# Design review of a minibinder against a DUF1905 protein

The target was a bacterial DUF1905 domain-containing protein.

Target sequence: MRFEFTAPLWEWSARAEWFFVTVPDEASADIREIPRPPRGFGSVRVSVRVGGSSWTTSIFPDSTVGCYVLPIKKAVRVAEGLAEGGEVAVSLTVLDL

Starting binder sequence: MSERLKKIFKELDEFAKSKGYKSALEMIEDSKKYAEEYEEGYETYEEAIAFLVAKLFKKLGLEGDVDELIDEAIKYVRSQ

All structures and outcomes described here were computed, and no affinity was measured.

## The Gly40–Phe41 loop and the strands

The first variant changed the binder's Met27 to Phe and Val66 to Tyr. Met27 had rested on target Gly40 and Phe41, while Val66 grazed target Ala14. Predicted binding was greatly reduced, and the starting design was kept. No reliable pose emerged, possibly because one or both rings were too bulky.

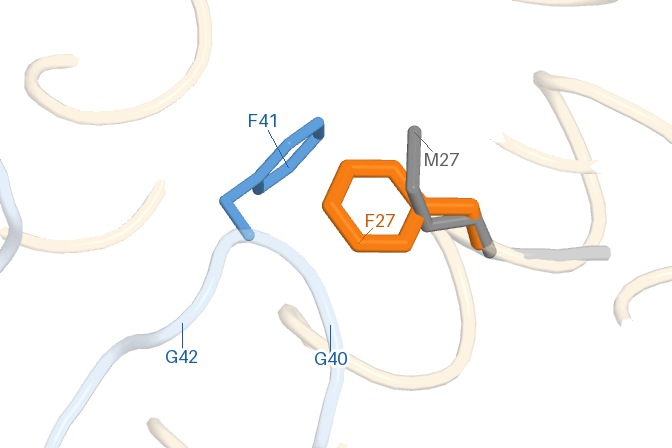
Met27 to Phe is overlaid on the earlier pose, with the old side chain gray, the new one orange, and target Gly40, Phe41 and Gly42 blue. Here and below, any dashes link polar atoms that lie close in one sampled model; a bond that most other predictions lack is treated as absent in the text.

Thr44 to Met was paired with Ala50 to Val. Thr44 had touched target Ser58 and Pro71, and Ala50 target Trp12 and Trp18. This variant was predicted to bind more weakly and was dropped. Its placement was uncertain, so crowding by the larger side chains was only a guess.

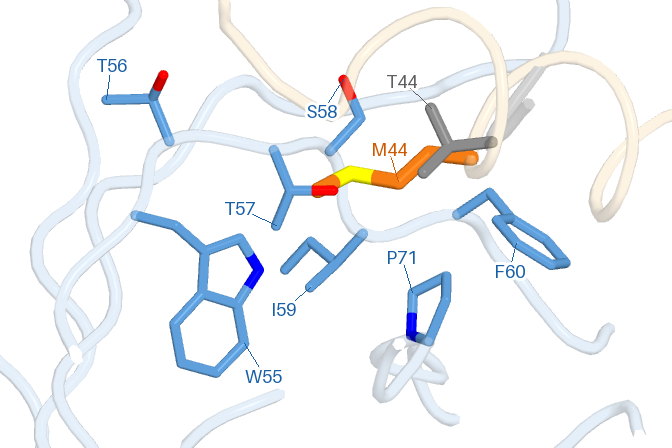
Thr44 to Met is overlaid on the earlier pose near target Ser58 and Pro71.

Next, Thr44 to Lys accompanied Glu47 to Asp. Thr44 had the same contacts as before, and Glu47 lay against target Trp18, Phe20, Phe60 and Pro71. Predicted binding fell sharply, and neither change was kept. There was no dependable pose, though charged groups may have suited this largely nonpolar patch poorly.

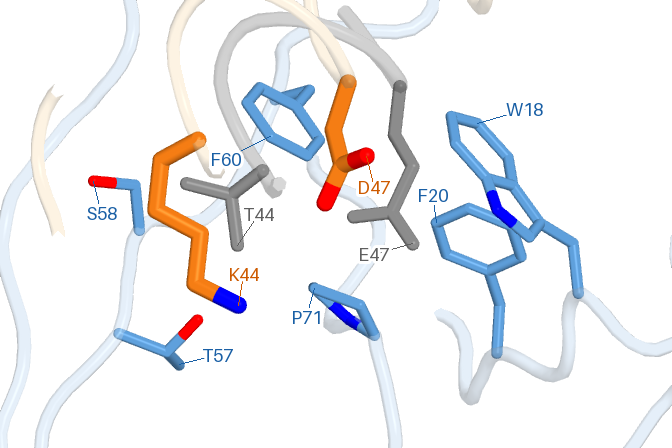
Glu47 to Asp and Thr44 to Lys appear with target Trp18, Phe20, Ser58, Phe60 and Pro71.

## The Arg39 and Arg45 edge

Tyr34 to Ala came with Glu39 to Val. The binder's Tyr34 had contacted target Arg39, Ser43 and Arg45 and hydrogen-bonded to the Arg45 backbone; the binder's Glu39 had no steady partner. The variant was predicted to bind much more weakly and was discarded. It found no convincing position, plausibly for want of the tyrosine's contacts.

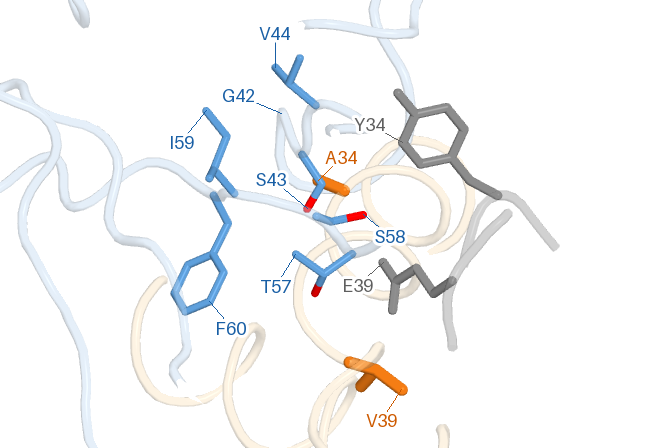
Tyr34 to Ala and Glu39 to Val are overlaid on the earlier pose near target Ser43, Thr57 and Ser58.

Another variant changed Asp30 to Trp and Glu46 to Met. Asp30 had formed a salt bridge with target Arg39 and a hydrogen bond to the target's Gly40 backbone, while Glu46 brushed target Trp18. With predicted binding greatly reduced, the pair was set aside. The pose was unresolved, but losing the charge opposite Arg39 may have contributed.

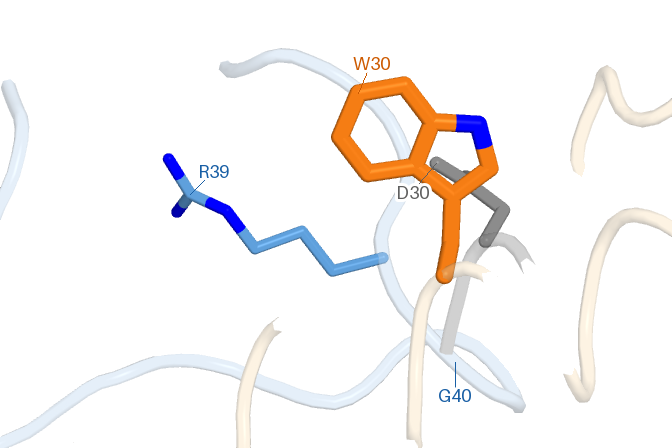
Asp30 to Trp is shown beside target Arg39 and Gly40.

Tyr34 to Ala returned alongside Ala48 to Leu. Tyr34 had lain along the target's arginine edge, and Ala48 against target Phe41 and Phe60. Predicted binding was reduced, leaving the start as the best design so far. No trustworthy pose showed why, although leucine may have crowded the two rings.

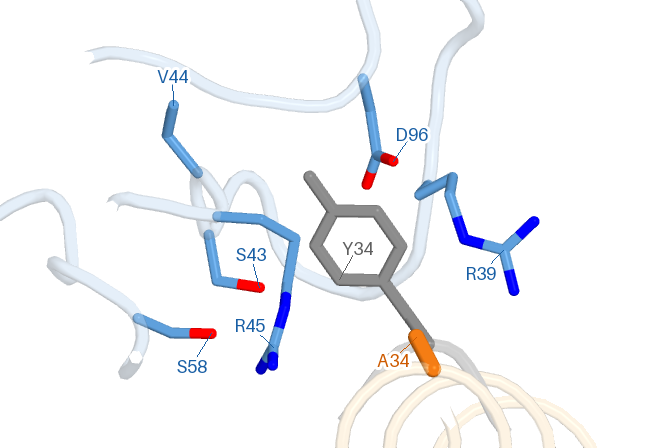
Tyr34 to Ala is shown with target Arg39, Ser43 and Arg45.

## The aromatic patch and its rim

Ala24 to Ile was combined with Glu47 to Met. Ala24 had made no consistent contact, whereas Glu47 sat on target Trp18, Phe20, Phe60 and Pro71. Predicted to bind much more tightly, this variant became the best design so far. Met47 kept the same neighbours, and Ile24 reached target Phe41. Binder Glu36 gained a salt bridge with target Arg45, while binder Asp30 lost its bridge to target Arg39. Methionine probably avoided the cost of burying a charge among aromatic rings, though neither change was tested alone.

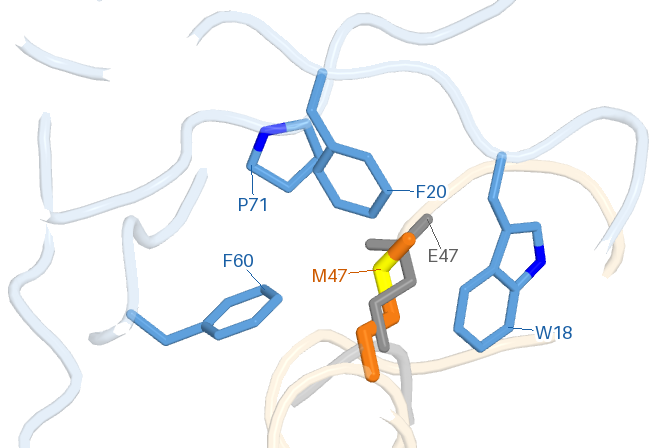
Glu47 to Met is shown among target Trp18, Phe20, Phe60 and Pro71.

Tyr21 to Gln and Phe51 to Trp followed. Tyr21 had hydrogen-bonded to the target's Gly40 backbone, and Phe51 nestled among target Trp10, Trp12, Phe20, Phe60, Asp62 and Val69. Predicted binding dropped steeply, so both were rejected. The binder could not be placed reliably; perhaps tryptophan overfilled the pocket.

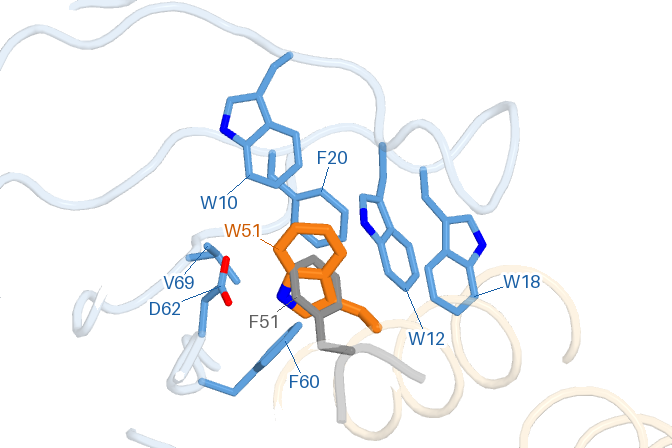
Phe51 to Trp is overlaid on the earlier pose among target Trp10, Trp12, Phe20 and Phe60.

The next changes were Ala48 to Gly and Ala54 to Arg. Ala48 had touched target Phe41 and Phe60, and Ala54 target Trp12. The result was predicted to bind much more weakly and was not kept. Arg54 stayed on Trp12 and added a salt bridge to target Asp62 and a hydrogen bond to target Thr64. However, Gly48 scarcely reached either phenylalanine, and binder Asp67 lost its bridge to target Arg15. Looser packing and a more flexible helix may have outweighed the new polar contacts.

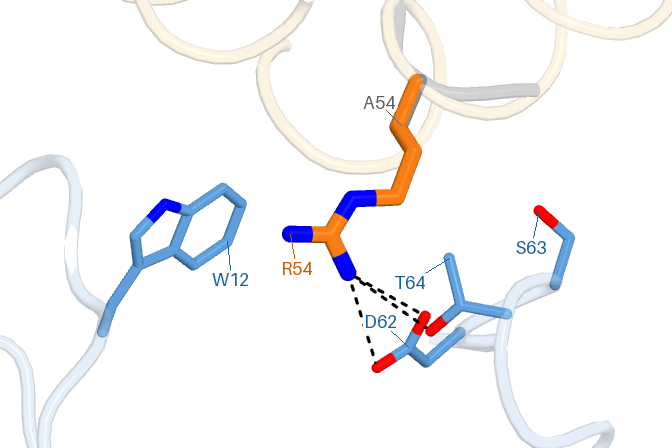
Ala54 to Arg appears near target Trp12, Asp62 and Thr64, with the old binder overlaid on the new pose.

Ile49 to Tyr was tried with Lys55 to Leu. Ile49 had leaned on target Phe41, and Lys55 hydrogen-bonded to target Ser63. Predicted binding improved, and both changes were carried forward. Tyr49 remained on Phe41, Leu55 only skimmed target Ser63 and Thr64, and binder Ile74 gained contact with target Trp18. Ring-to-ring packing may have helped, and the lysine's hydrogen bond appeared dispensable.

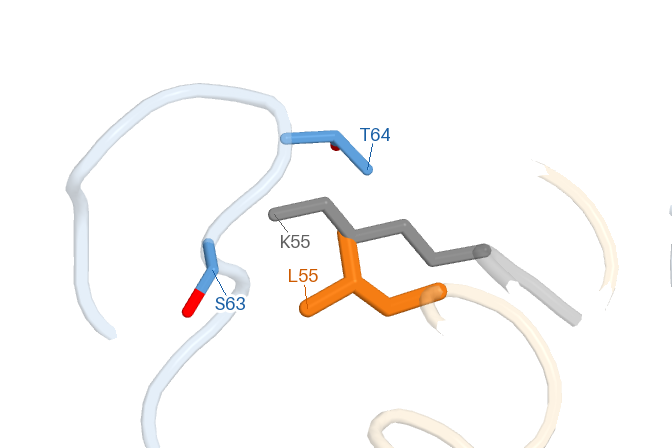
Lys55 to Leu is shown beside target Ser63 and Thr64.

## Around Thr57, Ser58 and Pro71

One variant changed Tyr34 to Phe and Thr44 to Tyr. Tyr34 had rested on target Arg39, and Thr44 by now only lightly touched target Thr57, Ser58, Phe60 and Pro71. Predicted binding was greatly reduced, and the variant was dropped. Phe34 still met Arg39, while Tyr44 pressed against Thr57, Ser58 and Pro71 and hydrogen-bonded to Thr57. These contacts did not explain the loss.

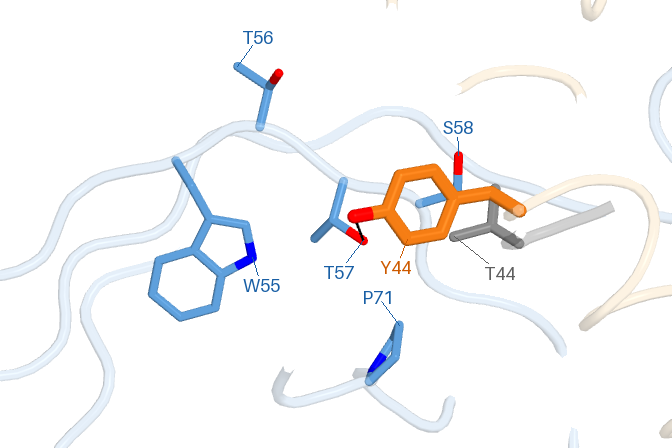
Thr44 to Tyr is shown with target Thr57, Ser58 and Pro71.

Met47 to Leu came with Ala48 to Thr. Met47 had covered target Trp18, Phe20, Phe60 and Pro71, and Ala48 adjoined target Phe41 and Phe60. This pair was predicted to bind far more weakly and was discarded. No firm pose resulted; branched side chains may have fitted less easily than flexible methionine and small alanine.

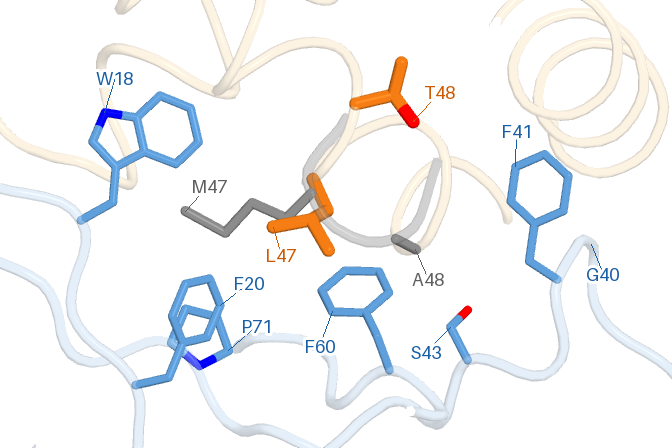
Met47 to Leu and Ala48 to Thr appear among target Trp18, Phe20, Phe41, Phe60 and Pro71.

Tyr38 to Gly was paired with Leu55 to His. Tyr38, in a binder loop, no longer had a stable partner, and Leu55 grazed target Ser63 and Thr64. The variant was predicted to bind more tightly and became the best design so far. Both new residues made only glancing contacts. Nearby, binder Glu37 gained a backbone hydrogen bond to target Thr57 and a salt bridge with target Lys73, which binder Glu39 also reached. Glycine may have let the loop settle closer, although its effect was not isolated.

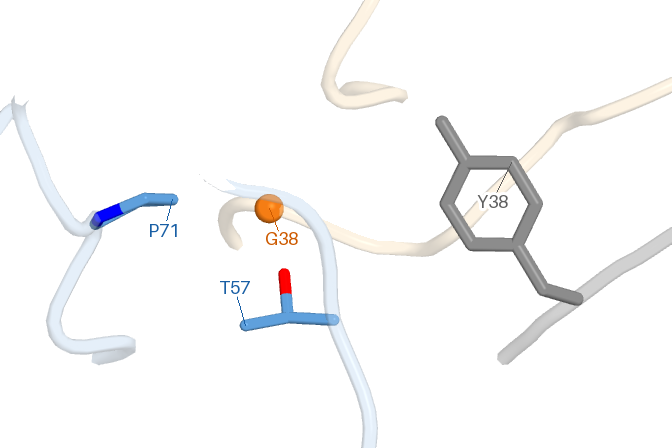
Tyr38 to Gly appears near target Thr57 and Pro71, with the old binder overlaid on the new pose.

## The Trp12 and Arg15 side

Tyr34 to Gln and Ala54 to Met replaced residues that had touched target Arg39 and Trp12, respectively. Predicted binding was much reduced, and neither was retained. Met54 stayed on Trp12, but Gln34 found no steady partner, and binder Tyr21 lost its hold on target Gly40. A weaker grip on that target loop was a plausible cause.

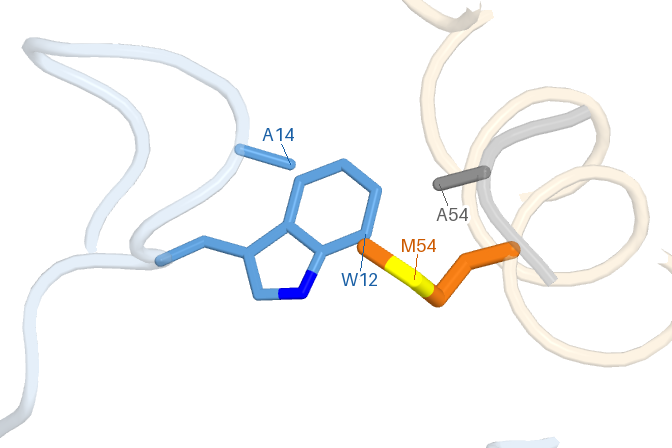
Ala54 to Met is shown beside target Trp12 and Ala14.

Thr44 to Asp accompanied Asp67 to Asn. Thr44 had contacted target Ser58, and Asp67 formed a salt bridge with target Arg15. Predicted binding was essentially unchanged, so the best design so far stood. Asp44 hydrogen-bonded to the side chain and backbone of Ser58, and Asn67 to Arg15. These bonds may have offset the lost salt bridge.

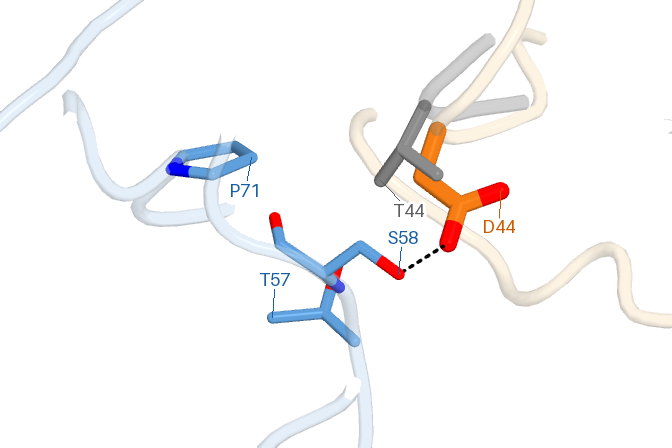
Thr44 to Asp is shown with target Thr57, Ser58 and Pro71.

Ile28 to Tyr was combined with Phe51 to Val. Ile28 had touched target Phe41, while Phe51 filled the target's aromatic pocket. The variant was predicted to bind more weakly and was set aside. Tyr28 still met Phe41, but Val51 no longer reached target Trp10, Phe20 or Val69, probably leaving the pocket underfilled.

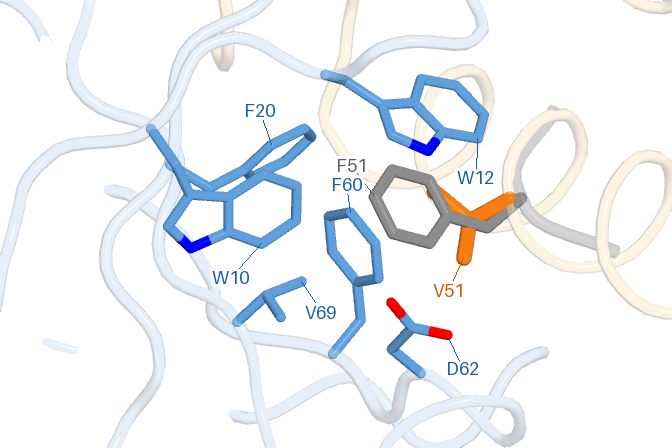
Phe51 to Val is shown among target Trp10, Trp12, Phe20, Phe60, Asp62 and Val69.

## The whole interface

The best design overall carried Ala24 to Ile, Tyr38 to Gly, Glu47 to Met, Ile49 to Tyr and Lys55 to His. It was predicted to bind much more tightly than the start, with a confidently modelled interface.

Final binder sequence: MSERLKKIFKELDEFAKSKGYKSILEMIEDSKKYAEEGEEGYETYEMAYAFLVAHLFKKLGLEGDVDELIDEAIKYVRSQ

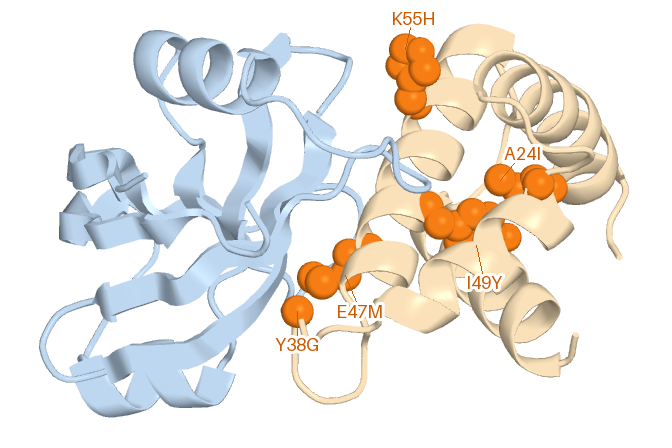
The final complex is shown with the target pale blue, the binder pale orange, and side chains that differ from the start as orange spheres.

Because changes came in pairs, preferences at single positions remained inferences. The predictions favored a closely fitted nonpolar face on the binder's third helix: flexible Met47 on target Trp18, Phe20, Phe60 and Pro71, Phe51 in the adjoining pocket, and small alanines at 48, 50 and 54. Binder Ile24, Met27, Ile28 and Tyr49 supplied hydrophobic cover for target Phe41, while binder Tyr21 and Tyr34 held target Gly40 and Arg39.

At the rim, the predictions favored a flexible loop with glycine at binder position 38, and acidic side chains at 36, 37, 39, 67 and 71 facing target Arg45, Lys73, Arg77 and Arg15. Within the binder, they argued against charge or leucine at 47, a larger or smaller residue at 48 or 51, long or bulky side chains at 44 and 54, and replacing Tyr34. Extra polar contacts did not rescue predicted binding when the central packing loosened.